Student: The target is a DUF3572 domain-containing protein from Pseudomonadota: MRDRDSNEDAEALALRALVWTLVEPDRAMRLLSVTGLEPHDLRARASDPTVLSAALGFLENHEPDLIACAESLGVKPEALVRAHAKLDQGEFEA

The starting nanobody, numbered sequentially along its chain: QVQLQESGGGLVQAGGSLRLSCAVSGITVSDLSMYWYRQAPGKQRELVAIILNGVLTVYADSAKGRFTISRDNTKNTVYLQMDNLKPEDTAVYYCNARDVVFKYWGQGTQVTVSS

Co-folded model of the target and the binder:
């Protein structure tokens, strides 16, 4: 079977994680600050894989939020980390 | 400048063990998620193990029970202990460092497991 992940859509899971991130104002502000996005960009580009990957990367970089998000979504933290890896196509940047 | 350098690869017989090291300079490993990937000839790079910047670790199914990722903050180094190696573990192993914005890759270290 070609490359479709049978147990979930990485973009769909990432969008659920982004929504969870935005529910709490302080967390939402940290997301925007770290990623450089503006609130309009999130509304206009929420389905953009680069925005979704950034949201997962944000969570991955703060383990308590990653765990809390996974619990809220009914998935293991591993699932969010794997979704991030899938959306993020190997980049080599300083 | 952030640099990652893998080492510890080599030739080993099936059932043997190797410990890979990823020495990091230019950034503190405890601030990063650290990943090990591997790539066999003609195959796509695949995830092996992750250690988040806290204590959570994540393993691919192929690695569970055999491989252990760990971090030594005093040496700014991440390790992959590989036990009970099998010929299908033969690949170039890469470490990858991630934060929210940046991703850095090492050059890779070859692991060859002979039957």
């Amino acid at each position: 079977m070609r490359d479709r992940d049978s147990n979930e859509d990485a973009e769909a899971l990432a969008l659920r994680a982004l929504v969870w991130t935005l529910v709490e104002p302080d967390r939402a502000m940290r997301l925007l600050s770290v990623t450089g996005l503006e609130p309009h960009d999130l509304r206009a580009r929420a389905s953009d894989p680069t925005v979704l990957s950034a949201a997962l990367g944000f969570l991955e970089n703060h383990e308590p939020d990653l765990i809390a998000c996974a619990e809220s979504l009914g998935v293991k933290p591993e699932a969010l980390v794997r979704a991030h890896a899938k959306l993020d196509q190997g980049e080599f940047e300083a | 400048q952030v640099q990652l350098q893998e080492s510890g690869g080599g030739l080993v017989q099936a059932g043997g063990s190797l410990r890979l090291s990823c020495a990091v300079s230019g950034i503190t490993v405890s601030d990063l998620s650290m990943y090990w990937y591997r790539q066999a000839p003609g195959k796509q790079r695949e995830l092996v193990a992750i250690i988040l910047n806290g204590v959570l670790t994540v393993y691919a199914d192929s690695a569970k029970g055999r491989f252990t990722i760990s971090r030594d903050n005093t040496k700014n180094t991440v390790y992959l202990q590989m036990d009970n190696l099998k010929p299908e573990d033969t690949a170039v192993y890469y470490c990858n460092a991630r934060d929210v914005v940046f991703k850095y890759w090492g050059q890779g270290t070859q692991v060859t497991v002979s039957s």

Tutor: All structures and binding effects here are computed estimates, untested by experiment.

Student: Are L56T and R98Y together bad news for binding?

Tutor: Yes, predicted binding suffers badly. In the parent sequence, CDR2's Leu56 rests against target Pro77, and CDR3's Arg98 forms a salt bridge with target Asp88. Tyrosine lacks that charge, but the variant has no reliable pose, and neither mutation can be singled out.

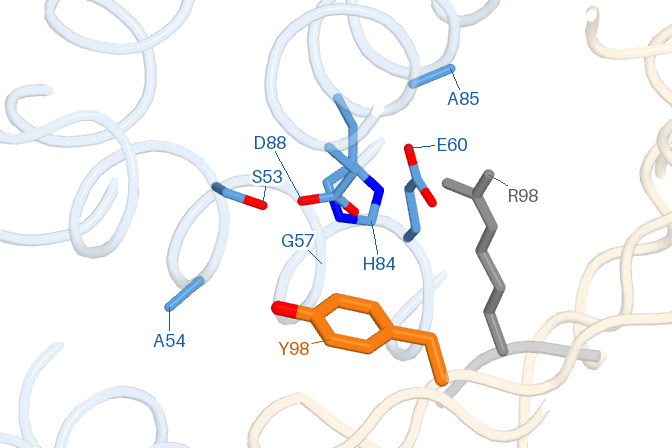
R98Y near target His84 and Asp88, with the old side chain gray, the new one orange and target residues blue. These views use one predicted model apiece and draw its polar contacts as dashes; some don't hold up in repeat predictions, and the text doesn't count them.

Student: Is binding worse or better with N53K and V55G?

Tutor: Better, by prediction, so both enter the parent sequence. In CDR2, Lys53 keeps asparagine's hydrogen bond to the backbone of target Asn61, loses the one to its side chain, and adds a backbone bond to target Glu63. Gly55 gives up valine's bond to Glu63. Lysine may suit this acidic patch, though the credit is shared.

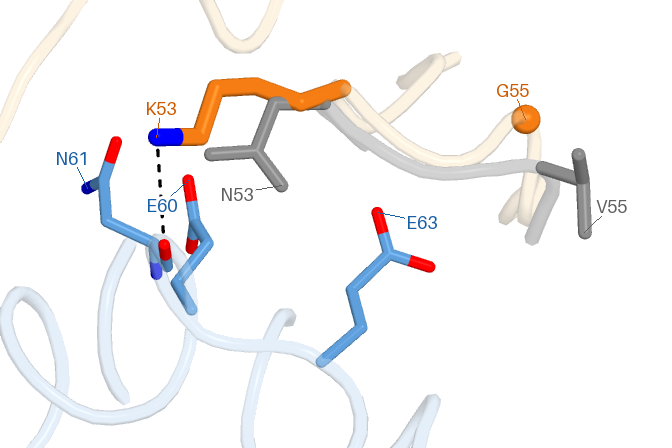
N53K and V55G beside target Glu60, Asn61 and Glu63.

Student: Which way does R98K shift affinity?

Tutor: Neither way; predicted affinity holds about level, and the parent sequence stays. Lysine preserves the salt bridge to target Asp88 and also nestles against it, so either positive side chain seems to serve.

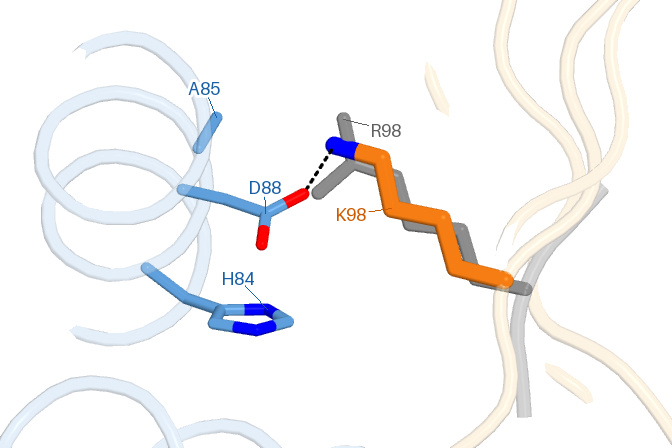
R98K near target His84, Ala85 and Asp88.

Student: Say whether V101I raises binding.

Tutor: It doesn't; modelled binding is flat, so valine stays. This CDR3 residue only grazes target Val34, and the larger isoleucine finds no lasting contact.

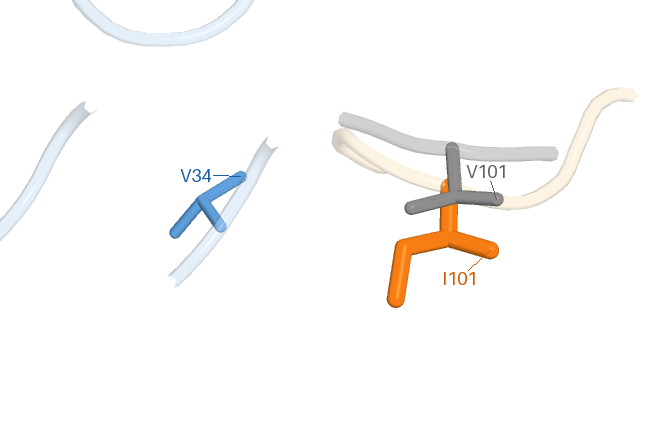
V101I near target Val34.

Student: Is L56T alone bad news?

Tutor: Yes, predicted binding falls sharply. Leucine brushes target Glu63, Leu66 and Pro77, whereas threonine hydrogen-bonds to Glu63. Meanwhile, binder Ser33, Lys53 and Val58 lose contacts with target Glu60, Glu63 and Val81, respectively. The new bonds may pull the binder out of place.

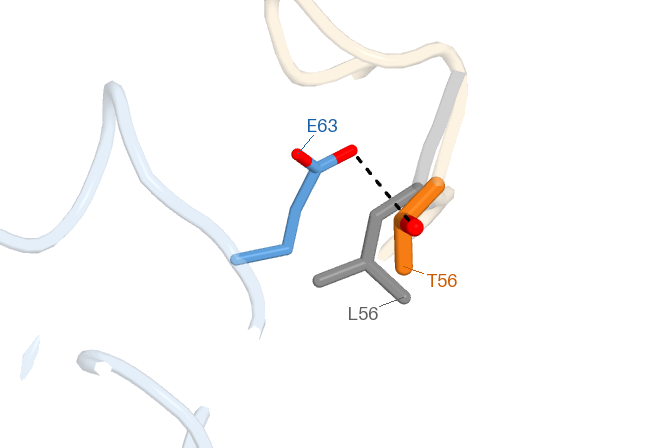
L56T beside target Glu63, with the old binder laid onto the new pose.

Student: Worse or better with G55A?

Tutor: Neither; the prediction hardly moves, and glycine stays. Both residues merely skim target Glu63, so the extra methyl has little to act on.

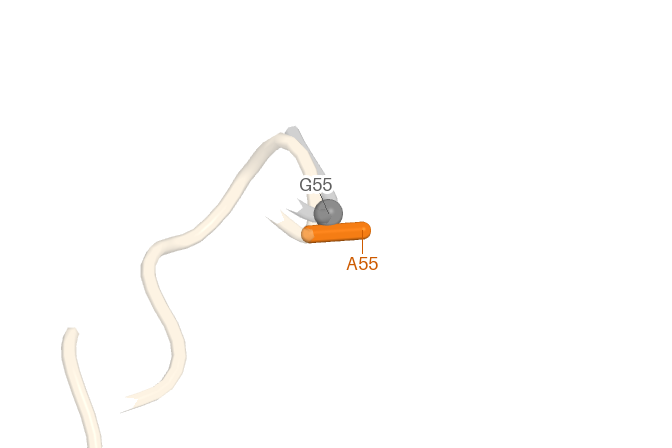
G55A, with no target residue close enough to draw.

Student: Predict how G54S, L56S and R98K together shift affinity.

Tutor: Upward; affinity likely rises, and all three join the parent sequence. Ser54 hydrogen-bonds to target Glu63, which glycine could do only through its backbone, while Ser56 makes no lasting contact. Lys98 keeps the bridge to target Asp88 and leans on His84. Binder Tyr35 and Tyr37 gain contacts with target Ala85, though Lys53 loses its Glu63 bond. R98K alone is neutral, which hints at the CDR2 pair or the combination.

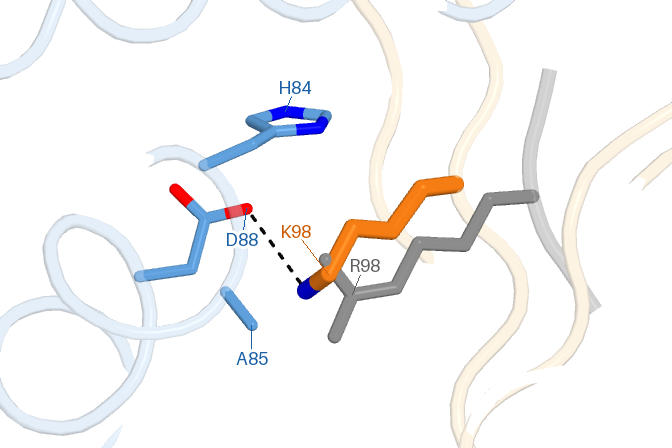
R98K near target His84, Ala85 and Asp88.

Student: Does S33T raise binding?

Tutor: It doesn't; it lowers predicted binding greatly. This CDR1 residue keeps its hydrogen bond to target Glu60 and now presses against it, while binder Val100 gains contact with target Thr35. Those contacts don't explain the loss.

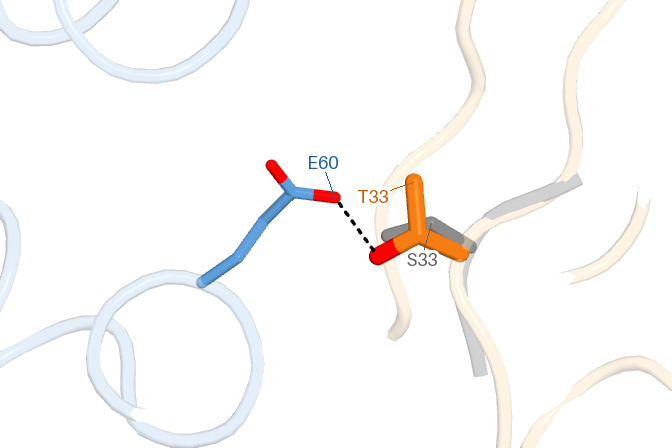
S33T beside target Glu60.

Student: Are V29I, V100S and K103H bad news?

Tutor: Yes, predicted binding drops steeply, with no dependable pose. CDR1's Val29 has no stable target contact to lose. In CDR3, however, Val100 sits against target Val34, Gly57, Phe58 and Asn61, and Lys103 bonds to target His84 and Asp88. Serine offers less hydrophobic surface and histidine is mostly uncharged, so either could hurt.

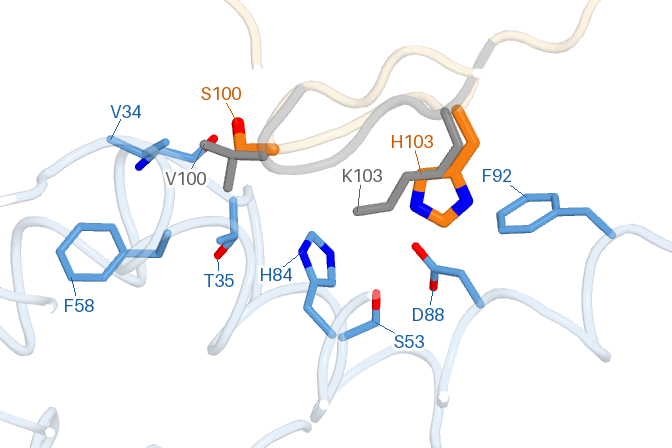
V100S and K103H near target Val34, Phe58 and Asp88, with the variant laid onto the earlier design's pose.

Student: Is binding worse or better with S33V, D99I and V100S?

Tutor: Much worse, by prediction. Val33 touches target Glu60 but has no hydroxyl to bond with it. CDR3's Ile99 loses aspartate's faint contact with target Asn61. Ser100 trades valine's packing for a hydrogen bond to the backbone of target Val34, probably a poor exchange in a largely nonpolar spot. Binder Tyr35 and Tyr37 also let go of target Ala85.

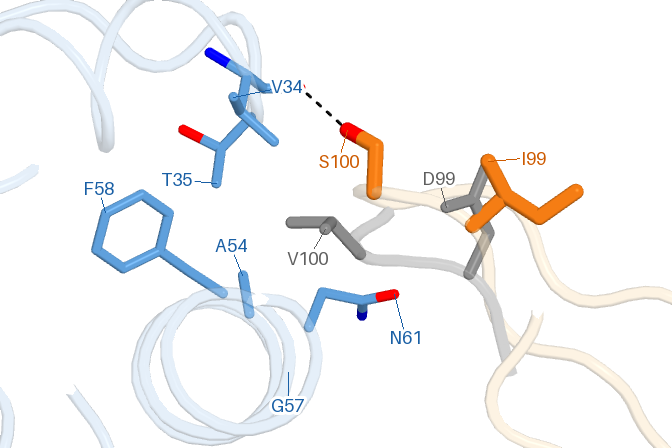
V100S and D99I near target Val34, Phe58 and Asn61.

Student: Which way does Y35R move affinity?

Tutor: Upward in the prediction, and it joins the parent sequence. In CDR1, tyrosine hydrogen-bonds to target Glu60 and His84 and rests on Ala85. Arginine gives up Glu60, keeps the other two, and forms a salt bridge with target Asp88. Binder Lys98 also gains hydrogen bonds to target Ser53 and His84. Extra positive charge beside Asp88 plausibly drives the gain.

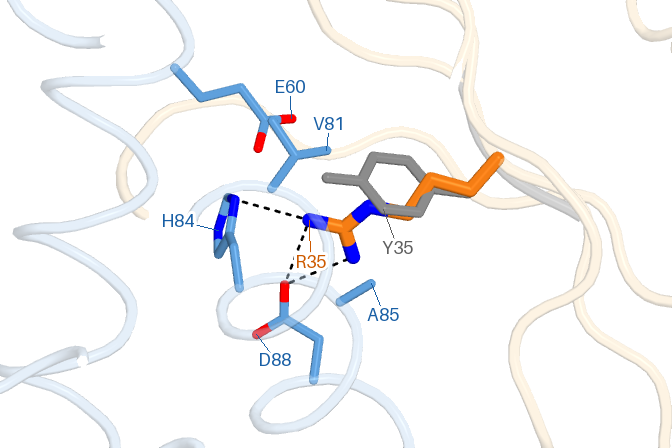
Y35R among target Glu60, His84, Ala85 and Asp88.

Student: Say whether V58W raises binding.

Tutor: It doesn't; predicted binding plunges, and no trustworthy pose emerges. CDR2's Val58 fits against target Glu78, Val81 and Arg82, and tryptophan is probably too bulky for that helix surface.

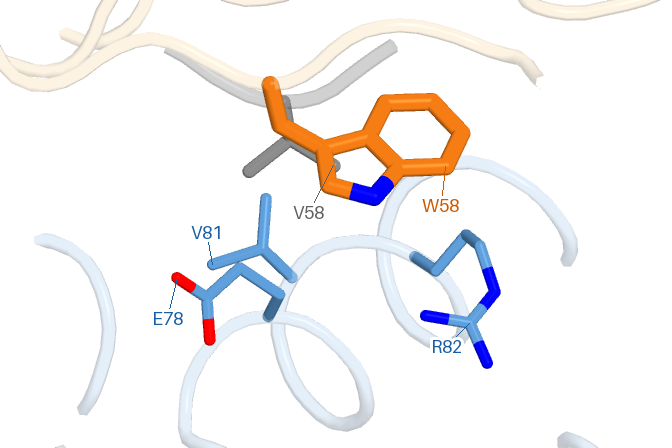
V58W beside target Glu78, Val81 and Arg82.

Student: Are S54F, S56T and K98E bad news?

Tutor: Yes, modelled binding suffers heavily. Phe54 lies against target Glu63 without serine's hydrogen bonds. Thr56 bonds to Glu63, as it does in the unfavorable L56T trial. Glu98 replaces the salt bridge with a negative charge close to target Asp88. Repulsion is a likely contributor, but all three are suspects.

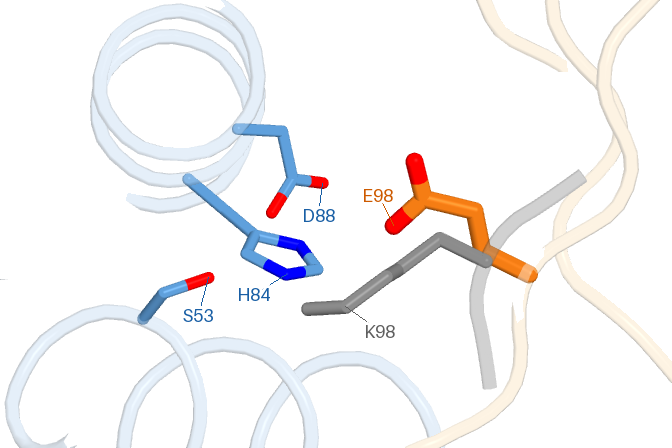
K98E near target Ser53, His84 and Asp88.

Student: Worse or better with I50M, K53Y and V101R?

Tutor: Far worse, by prediction. In the parent sequence, CDR2's Ile50 touches target Val81, Lys53 holds target Asn61, and Val101 now rests on target Thr35. Longer or bulkier replacements might disturb those fits, but without a credible pose the cause stays open.

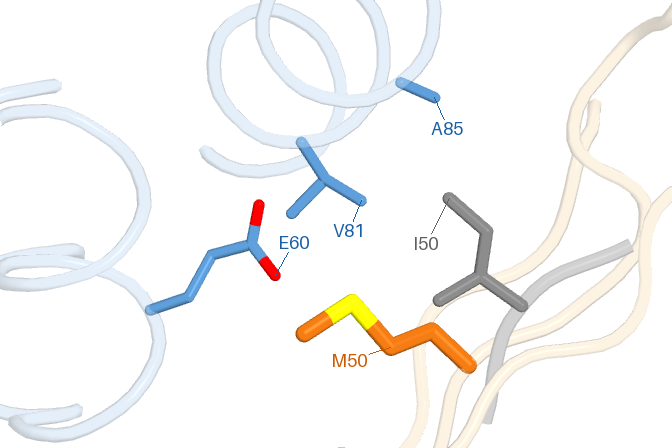
I50M near target Glu60, Val81 and Ala85.

Student: Predict the direction for S54H and V100Q.

Tutor: Downward; affinity likely drops. His54 keeps a hydrogen bond to target Glu63 but loses the backbone one, and binder Lys53 loses its bond to target Asn61. Gln100 touches the same residues as valine, though its polar amide may suit target Val34 and Phe58 less well.

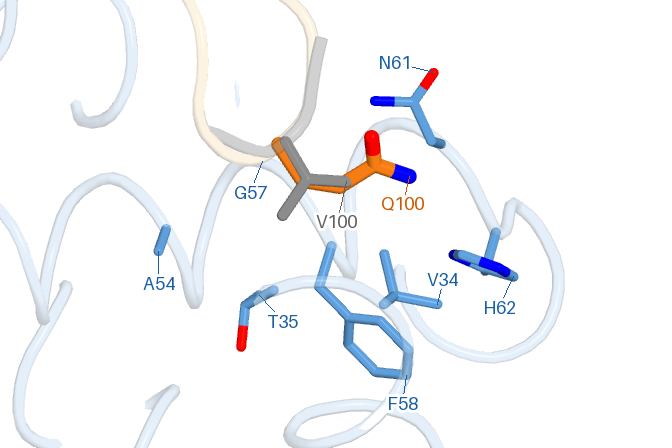
V100Q near target Val34, Gly57, Phe58 and Asn61.

Student: Do R35Y and Y59R raise binding?

Tutor: They don't; predicted binding is far lower. Tyr35 regains target Glu60 but forfeits the bridge to Asp88, and binder Lys98 loses its bonds to target Ser53 and His84, undoing the earlier gains. CDR2's Arg59 keeps tyrosine's backbone bond to target Arg82, so its share of the loss is unclear.

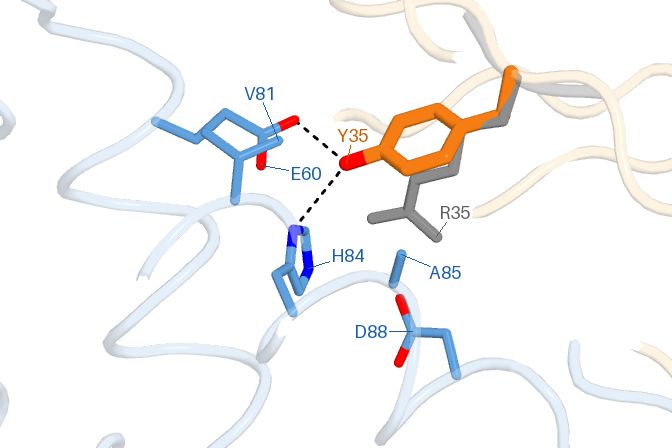
R35Y among target Glu60, His84, Ala85 and Asp88.

Student: Are S54D and K98L bad news?

Tutor: Yes, very bad for predicted binding. Asp54 keeps a backbone bond to target Glu63 but brings a like charge beside it. Leu98 only rests on target His84, losing lysine's hydrogen bonds and its bridge to Asp88. Binder Val100 also slips off target Gly57 and Phe58. Both mutations appear ill matched to an acidic surface.

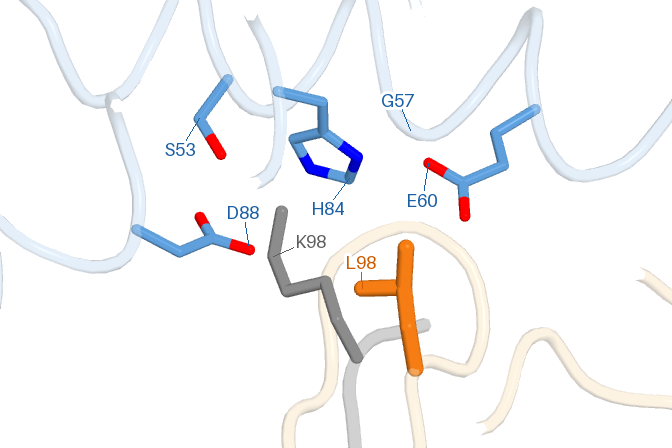
K98L near target Ser53, His84 and Asp88.

Student: Worse or better with L52V and S54G?

Tutor: Worse, in the prediction. CDR2's Leu52 spans target Glu60, Glu63 and Val81, while the shorter valine misses Glu63. Gly54 loses serine's bonds to Glu63, and binder Lys53 loses its bond to target Asn61. Together they seem to loosen the loop's grip.

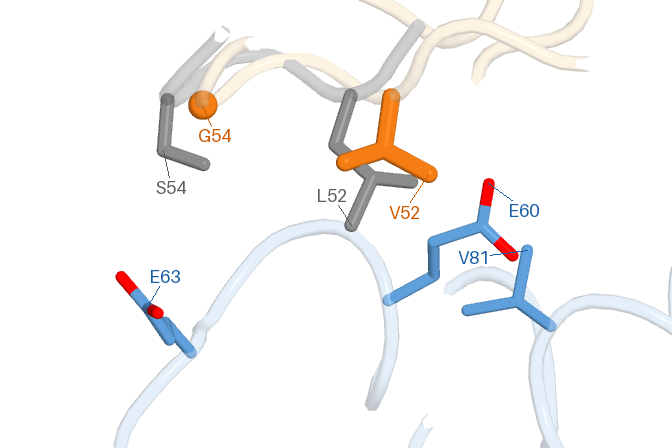
L52V and S54G near target Glu60, Glu63 and Val81.

Student: Which way does S56G shift affinity?

Tutor: Neither way; affinity is likely unchanged, so serine stays. Neither residue makes lasting contact with the target, suggesting that this hydroxyl is dispensable.

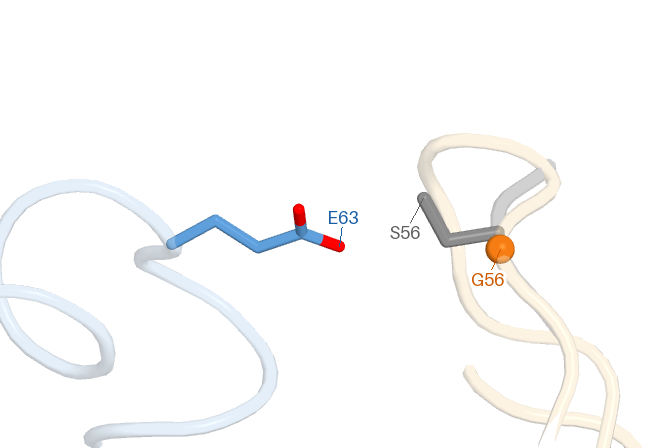
S56G near target Glu63.

Student: Which design is best overall?

Tutor: The one carrying Y35R, N53K, G54S, V55G, L56S and R98K. It is predicted to bind far better than the start, with a confidently modelled interface.

Its sequence: QVQLQESGGGLVQAGGSLRLSCAVSGITVSDLSMRWYRQAPGKQRELVAIILKSGSTVYADSAKGRFTISRDNTKNTVYLQMDNLKPEDTAVYYCNAKDVVFKYWGQGTQVTVSS

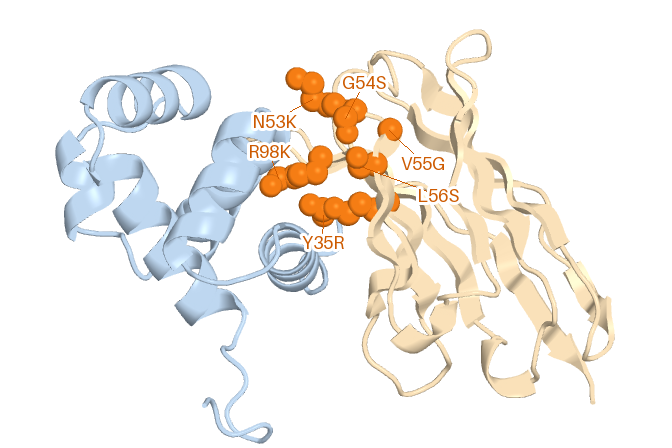
The final complex, with the target pale blue, the binder pale orange and side chains that differ from the start as orange spheres.

Student: So what does this target want from a binder?

Tutor: The predictions favor positive side chains around target Asp88: arginine at binder position 35 and lysine or arginine at 98, with Lys103 also reaching target Glu91. Along target Glu60, Asn61 and Glu63, they favor binder Ser33, Lys53 and Ser54 as hydrogen-bond partners, with small residues at 55 and 56.

They also favor moderately sized hydrophobic groups: binder Ile50, Leu52 and Val58 around target Val81, and Val100 against target Val34 and Phe58. In the framework, Tyr37 and Leu47 cover target Ala85.

The clearest things to avoid are threonine at binder position 33 or 56 and tryptophan at 58. Trials with several mutations also argue, less directly, against acidic residues at 54 or 98, an uncharged residue at 98 and a polar one at 100.